The target was small ribosomal subunit protein eS24 from Nitrososphaerota.

Target sequence: MGIKMLEKLSESRNDVIGRSELILVADVDGGTPSRGETIKAVSELLKIDTNRLALVRIKPSFGSSKTLINVRVYDTPEALLIFEPRYRLIRQGLLEPKKEKGRAAS

Starting nanobody, numbered sequentially along the chain: QVQLVESGGGLVRTGGSLRLSCAASGSSSPPIMWKWYRQAPGLQREWIATIYITGRVYYASSVEGRFTGSRENEETVYLYLNNLEPEDTAVYYCEVTYAENFDEYWGQGTQVTVSS

Co-folded model of the target and the binder:
Amino acid sequence: MGIKMLEKLSESRNDVIGRSELILVADVDGGTPSRGETIKAVSELLKIDTNRLALVRIKPSFGSSKTLINVRVYDTPEALLIFEPRYRLIRQGLLEPKKEKGRAAS
Amino acid sequence: QVQLVESGGGLVRTGGSLRLSCAASGSSSPPIMWKWYRQAPGLQREWIATIYITGRVYYASSVEGRFTGSRENEETVYLYLNNLEPEDTAVYYCEVTYAENFDEYWGQGTQVTVSS
Repeated sequence: MGIKMLEKLSESRNDVIGRSELILVADVDGGTPSRGETIKAVSELLKIDTNRLALVRIKPSFGSSKTLINVRVYDTPEALLIFEPRYRLIRQGLLEPKKEKGRAAS
Repeated sequence: QVQLVESGGGLVRTGGSLRLSCAASGSSSPPIMWKWYRQAPGLQREWIATIYITGRVYYASSVEGRFTGSRENEETVYLYLNNLEPEDTAVYYCEVTYAENFDEYWGQGTQVTVSS
């Protein structure tokens, strides 16, 4: 059980696409939590459904139990599906991979 | 281009105090986190304190109770060094972290010398 506490360090808002970008710091037992563990913890602690969250980056802090987390919160699941890069949606299980290897991303 | 300037170091007697400052400039947004480190000759760099943009501060056990970090404004933090001992002699470095990509930057450091 890795993440015990979250604190918001900053929030920036993009009203055009209905998204908030959050920077959080977490107290973590053991090593860096998995992306899945992190999304679940953020969802539970902030009371936001995982279908509105995108995990952008996790960075552990040297010599500390603290970990930095960059997460995006969309106002709706539709906005997440429209505006988040496909690779992140696939990584989070919100979109199924296609057999499109070799197609240029855009 | 981000620039960090540490200042406030100097020569002080055992039991003395200094105030170090770290000023970050050159970015369109403020840092989200500042860290203080120190390095004495021949030793590994040692983490001392972390100051978050919220004003919350955490300390290494070696300096807790003697050193105090504070946030002056969006670009500047202080580290108050109290009850200094010769073992505190080192170059003190400030590291900043920004929200974008969690990019990190370091200053050149400021020398603290504690004499008996």

All structures and binding effects described here are model predictions, and experiments might show something different.

The first step put glutamate in place of the binder's Ile32, in CDR1, and predicted binding was greatly reduced. The isoleucine had packed against Leu68 on a strand of the target, whereas the variant could not be placed on the target with confidence. A carboxylate is costly to bury beside a leucine, which probably explained the loss. The starting design remained the incumbent, the best design so far.

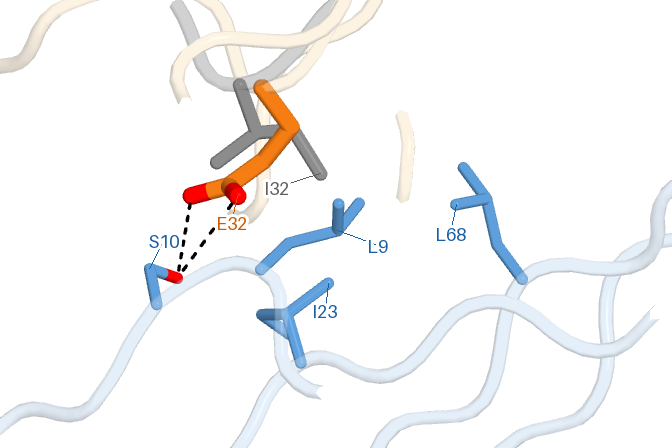
Glutamate in place of Ile32 near target Leu9, Ser10, Ile23 and Leu68, with the old side chain gray, the new one orange and the target's residues blue. The close-ups each come from a single predicted structure, whose polar contacts are dashed; the discussion ignores those that don't recur across predictions.

The next step combined tyrosine in place of Arg56 in CDR2 with glycine in place of Ala99 and tyrosine in place of Phe102 in CDR3. The variant was far inferior by the score and was set aside. In the incumbent, Arg56 formed a salt bridge with target Glu7, Ala99 touched target Ile23, and Phe102 lay against target Ile23, Arg57, Lys59, Leu68, Ile69 and Asn70. The substitutions removed a charge and a methyl group and brought a hydroxyl to a largely nonpolar contact. No reliable pose emerged, and any of the three could have been responsible.

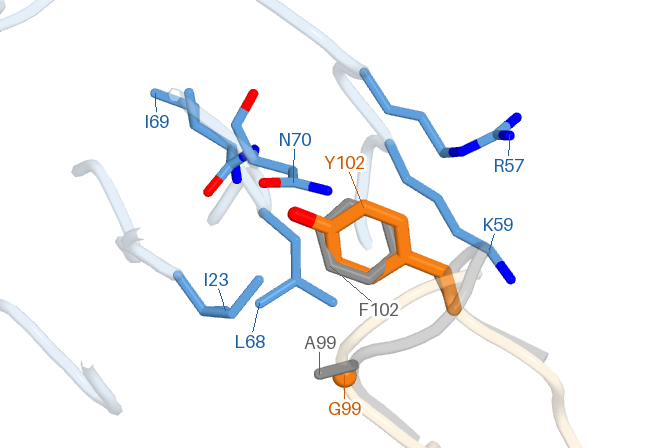
Tyrosine in place of Phe102 and glycine in place of Ala99, laid onto the earlier pose, with target Ile23, Arg57, Lys59, Leu68, Ile69 and Asn70.

Tryptophan in place of the binder's Ile32 was predicted to be severely damaging. The contact with target Leu68 gave way to an uncertain binding arrangement, as it had with glutamate. Since tryptophan is largely nonpolar, hydrophobicity alone seemed insufficient here, and the broad indole ring may not have fitted the space that isoleucine occupied.

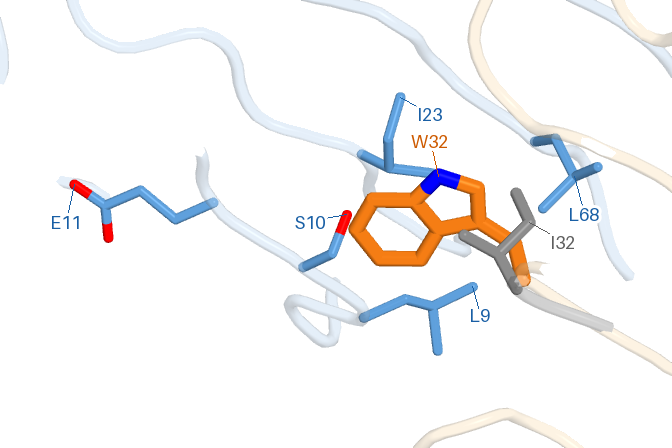
Tryptophan in place of Ile32, laid onto the earlier pose, with target Leu9, Ser10, Glu11, Ile23 and Leu68.

Histidine in place of Tyr58 in CDR2 was then tried together with leucine in place of Phe102 and tryptophan in place of Glu104 in CDR3. Predicted binding fell sharply, and the incumbent was kept. Tyr58 had rested on target Lys66, while Phe102 and Glu104 both met target Lys59, the glutamate through a salt bridge. Giving up that charge pair while shrinking two aromatic side chains was plausibly too much, but without a dependable model of the complex the effects could not be separated.

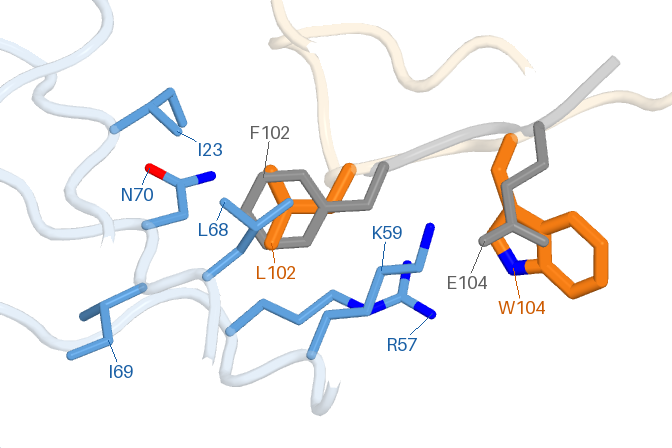
Leucine in place of Phe102 and tryptophan in place of Glu104, with target Ile23, Arg57, Lys59, Leu68, Ile69 and Asn70.

With leucine in place of Ala99 in CDR3, the design was far inferior by the score. The alanine's methyl group had packed on target Ile23, and the leucine variant had no trustworthy pose. A larger nonpolar side chain helps only where there is room for it, and this position probably offered little.

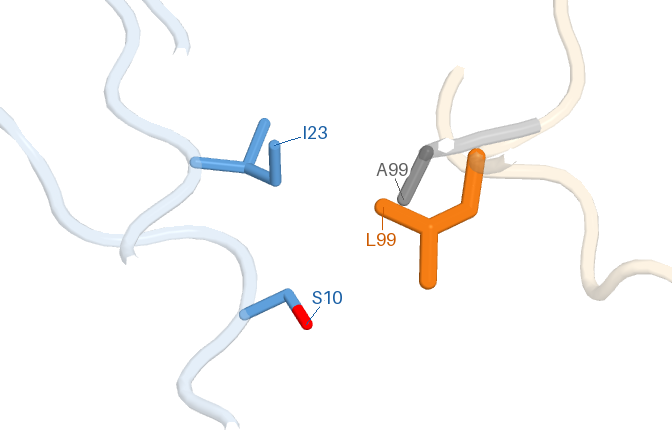
Leucine in place of Ala99, with target Ser10 and Ile23.

A further step introduced histidine in place of Lys35 in CDR1, with alanine in place of Tyr52 and tryptophan in place of Thr54 in CDR2. The combination was predicted to be highly damaging and was discarded. Lys35 had hydrogen-bonded to target Ser61, Tyr52 had covered target Leu9 and Val25, and Thr54 had also touched Leu9. Alanine may have left this hydrophobic patch uncovered, or tryptophan may have crowded its edge, but the variant's placement was too uncertain to single out any substitution.

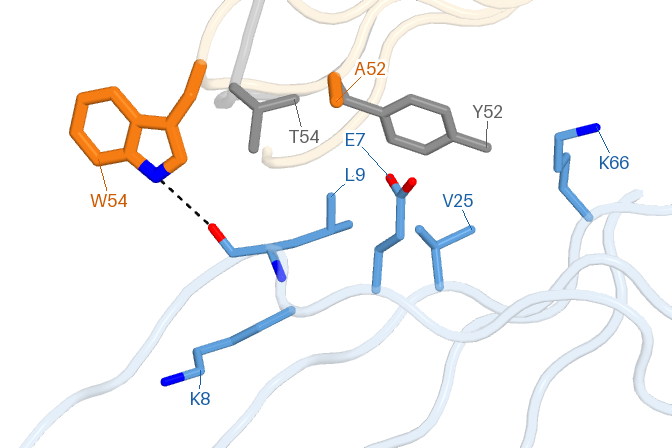
Tryptophan in place of Thr54 and alanine in place of Tyr52, with target Glu7, Lys8, Leu9, Val25 and Lys66.

Asparagine in place of the binder's Lys35 improved predicted binding, and this variant became the incumbent. Where lysine had hydrogen-bonded to Ser61 in a target loop, asparagine only grazed it. The gains lay in the binder's framework, where Tyr37 now packed on target Phe62 and Trp47 on target Gly63 and Ser64. A shorter, neutral side chain probably let the loop settle closer to the nanobody. This apparently outweighed the loss of Arg56's packing on target Glu7 and of a backbone hydrogen bond between Phe102 and target Lys59.

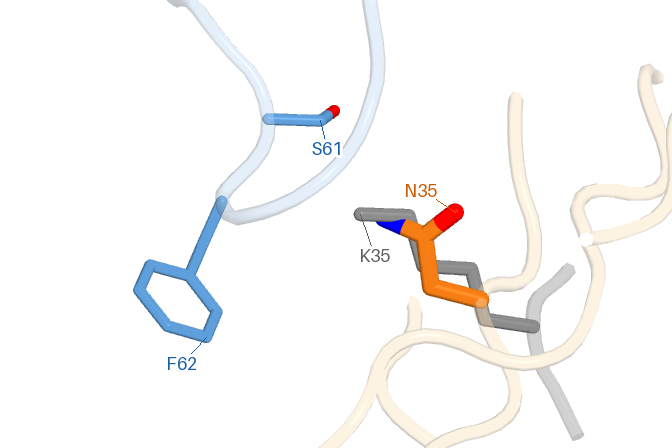
Asparagine in place of Lys35, with target Ser61 and Phe62.

Serine in place of Thr54 in CDR2 was predicted to be advantageous and was carried forward. Threonine had packed on target Leu9, whereas serine formed a hydrogen bond with target Glu7. Elsewhere, the binder's Tyr58 gained contact with target Leu6, and its Ala99 lost contact with target Ile23. Removing the methyl group may have freed the hydroxyl to turn toward the carboxylate, suggesting that this position suited a small hydrogen-bond donor.

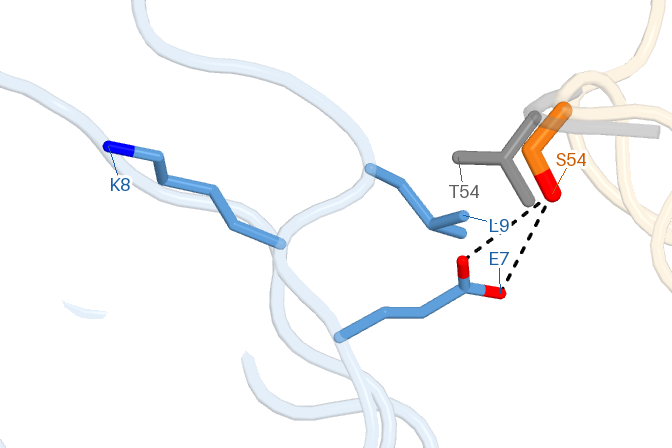
Serine in place of Thr54, with target Glu7, Lys8 and Leu9.

Leucine in place of the binder's Phe102, now as a single substitution, greatly reduced predicted binding and was not retained. Leucine still met target Ile23, Arg57, Lys59 and Leu68, but did not reach Ile69 or Asn70 as the ring had. The binder's Thr97 also lost its packing on target Lys59, and Asn101 lost a hydrogen bond to target Arg57. In this incumbent, the larger side chain seemed to help seat the surrounding CDR3 loop.

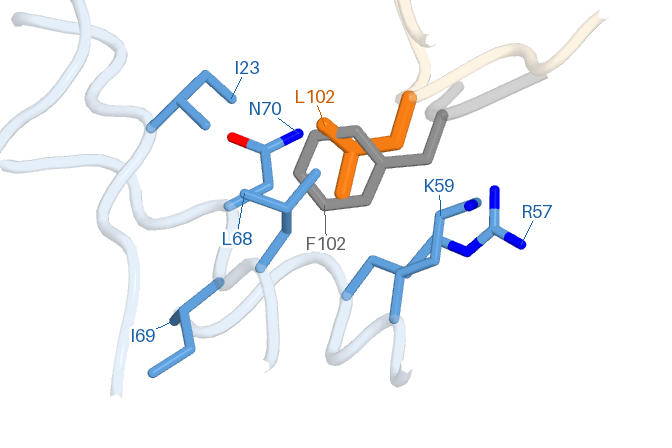
Leucine in place of Phe102, with target Ile23, Arg57, Lys59, Leu68, Ile69 and Asn70.

The following step put valine in place of the binder's Ile32, and the result was far inferior by the score. In the incumbent the isoleucine now packed on target Ile23, and valine did the same, so the local contacts did not account for the size of the loss. In CDR2, however, Ser54 lost its hydrogen bond to target Glu7 and Tyr58 moved off target Leu6. Together with the glutamate and tryptophan results, this suggested that isoleucine's particular size and shape helped to position the binder.

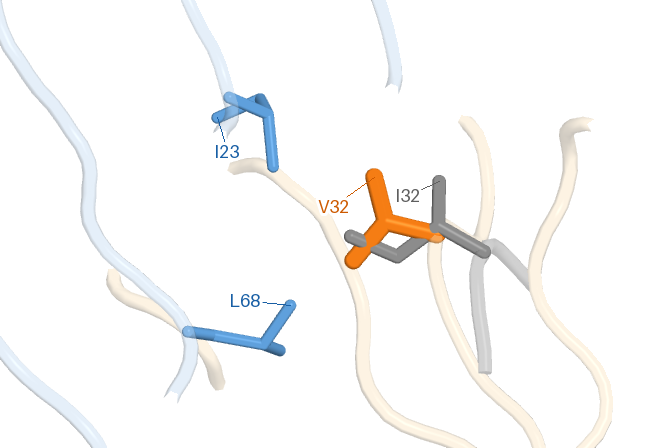
Valine in place of Ile32, with target Ile23 and Leu68.

Predicted binding also dropped steeply with isoleucine in place of the binder's Phe102. Of the ring's partners on the target, only Ile69 was lost. Beyond the substituted position, though, the binder gave up a hydrogen bond from Asn35 to target Ser61, as well as Glu95's salt bridge and Thr97's packing with target Lys59. As with leucine, a smaller aliphatic side chain on its own appeared to unsettle the neighboring interactions.

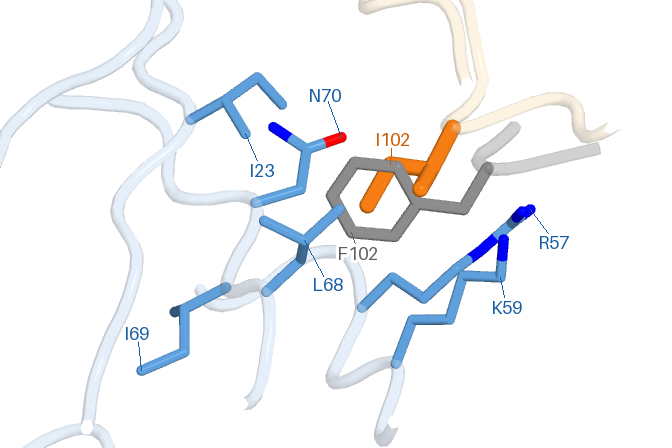
Isoleucine in place of Phe102, with target Ile23, Arg57, Lys59, Leu68, Ile69 and Asn70.

Tryptophan in place of Tyr58 in CDR2 was predicted to be tolerated, leaving the score essentially unchanged. Both rings packed on target Leu6 and Lys66. An aromatic face can lie along the hydrocarbon part of a lysine, and either ring seemed adequate for that purpose. The larger one found no additional partner, and the incumbent kept its tyrosine.

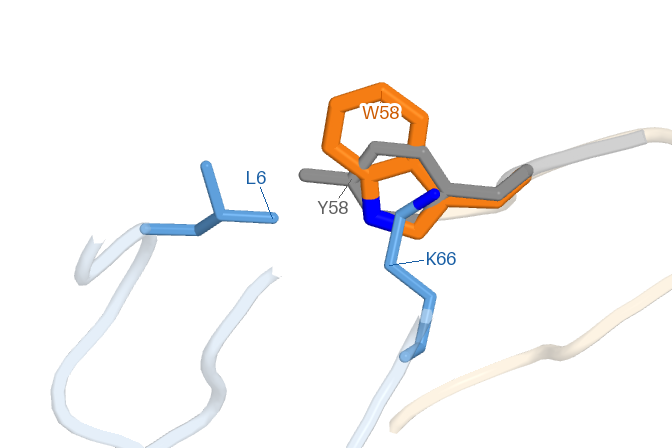
Tryptophan in place of Tyr58, with target Leu6 and Lys66.

One step then changed all three CDRs, with phenylalanine in place of Met33, leucine in place of Tyr52 and leucine in place of Phe102. The variant was superior by the score and became the incumbent. Methionine had touched only target Leu68, whereas Phe33 also reached target Leu9 and Lys66. Leu52 retained the tyrosine's contacts with target Leu9 and Val25 and added Glu7. The binder's Ile32 and Ile53 gained packing on target Leu9, and its Thr50 on target Lys66.

Leu102 showed the same losses as when it was tried alone, a step that had been predicted to be very damaging. Better packing around target Leu9 and Lys66 therefore probably compensated for it, or made it easier to accommodate. The contributions of Phe33 and Leu52 could not be told apart, and nothing showed that Leu102 itself helped.

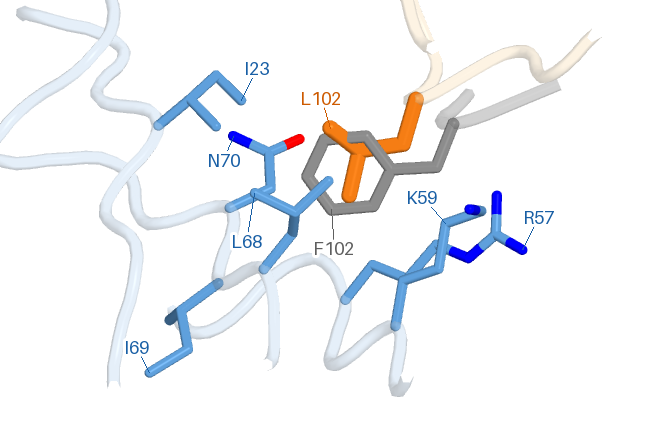
Leucine in place of Phe102 within the triple substitution, with target Ile23, Arg57, Lys59, Leu68, Ile69 and Asn70.

Isoleucine in place of the binder's Tyr58 reduced predicted binding and was not adopted. It kept the contact with target Lys66 but lost that with Leu6, and the binder's Leu52 no longer packed on target Glu7. Since tyrosine and tryptophan had each spanned Leu6 and Lys66, the position seemed to need the reach of a large ring.

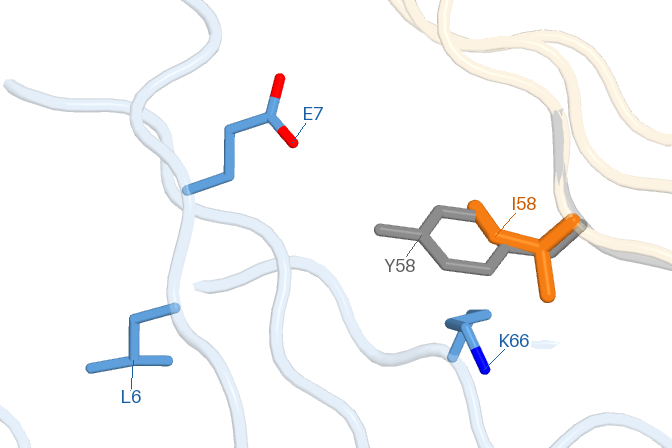
Isoleucine in place of Tyr58, with target Leu6, Glu7 and Lys66.

Another step combined glutamate in place of Phe33 in CDR1 with glycine in place of Asn101 and phenylalanine in place of Leu102 in CDR3. Together they were predicted to be strongly damaging, and the incumbent stood. Glu33 formed a salt bridge with target Lys66 and still touched Leu68, but no longer covered Leu9. Gly101 had little contact with target Arg57, to which Asn101 had made a backbone hydrogen bond. The restored Phe102 regained target Ile69 and Asn70.

Elsewhere in the binder, Ile32 shifted from target Leu9 and Ile23 to Leu68, and Asn35 lost its bond to target Ser61. Tyr58 gained a hydrogen bond to target Asp27, and Thr97 returned to target Lys59. The new contacts apparently could not offset poorer hydrophobic packing or a more flexible CDR3, although no single substitution could be blamed.

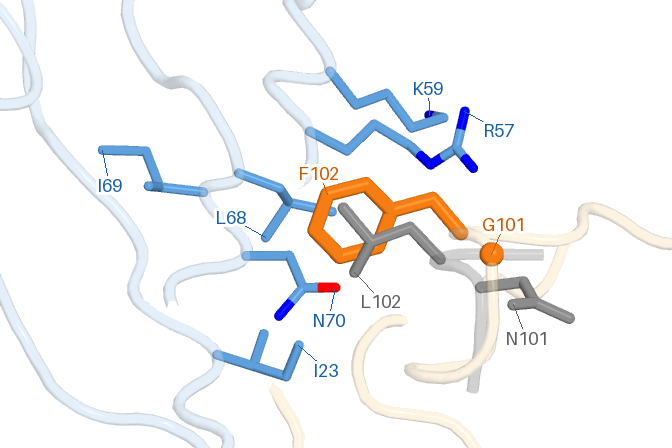
Phenylalanine in place of Leu102 and glycine in place of Asn101, with target Ile23, Arg57, Lys59, Leu68, Ile69 and Asn70.

Tyrosine in place of Ile53 in CDR2 gave a design far inferior by the score. Isoleucine had packed on target Leu9, while tyrosine made no consistent contact with the target. The binder's Phe33, Trp47 and Thr50 gained contact with target Phe62, but Ile32 left target Leu9, Phe33 left target Lys66, and Tyr37 lost its hydrogen bond to the Phe62 backbone. This pattern suggested that the ring fitted poorly beside Leu9 and that the binder had shifted on the target.

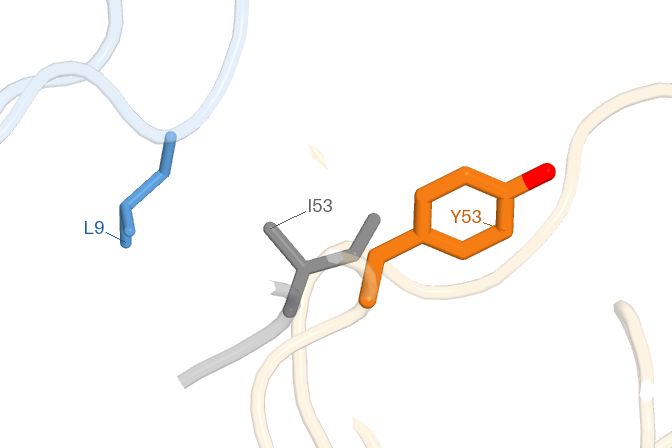
Tyrosine in place of Ile53, with target Leu9.

The best design overall was thus the incumbent carrying Phe33, Asn35, Leu52, Ser54 and Leu102. It was far superior to the starting nanobody by the score, and its interface was modelled with confidence.

Final sequence: QVQLVESGGGLVRTGGSLRLSCAASGSSSPPIFWNWYRQAPGLQREWIATILISGRVYYASSVEGRFTGSRENEETVYLYLNNLEPEDTAVYYCEVTYAENLDEYWGQGTQVTVSS

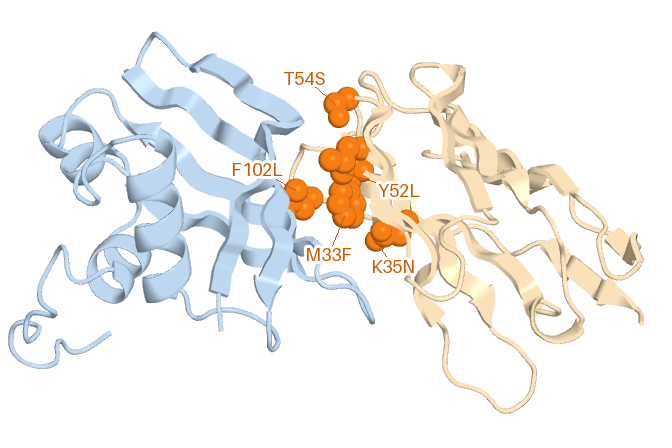
The whole final complex, with the target pale blue, the binder pale orange and the side chains that differ from the start as orange spheres.

On this target, the predictions favored close nonpolar packing over the strand residues Leu9, Ile23, Val25 and Leu68, supplied by the binder's Ile32, Phe33, Leu52, Ile53 and Leu102. Position 32 did best with isoleucine, and position 58 with an aromatic ring spanning target Leu6 and Lys66. At position 102, phenylalanine was preferred in single comparisons, and leucine succeeded only alongside Phe33 and Leu52.

Around that core, the favored design met the target's Glu7 with a small donor, Ser54, and a positive charge, Arg56. It paired the target's Lys59 with Glu95 and Glu104, and made a backbone hydrogen bond from Asn101 to the target's Arg57. A short, neutral Asn35 bonded to target Ser61, while framework residues Tyr37, Arg45 and Trp47 lay against the loop from Phe62 to Ser64. The predictions argued against bulkier side chains at binder positions 32, 53 and 99, against trimming Ile32 or Tyr58, and against bringing a charge into the hydrophobic core.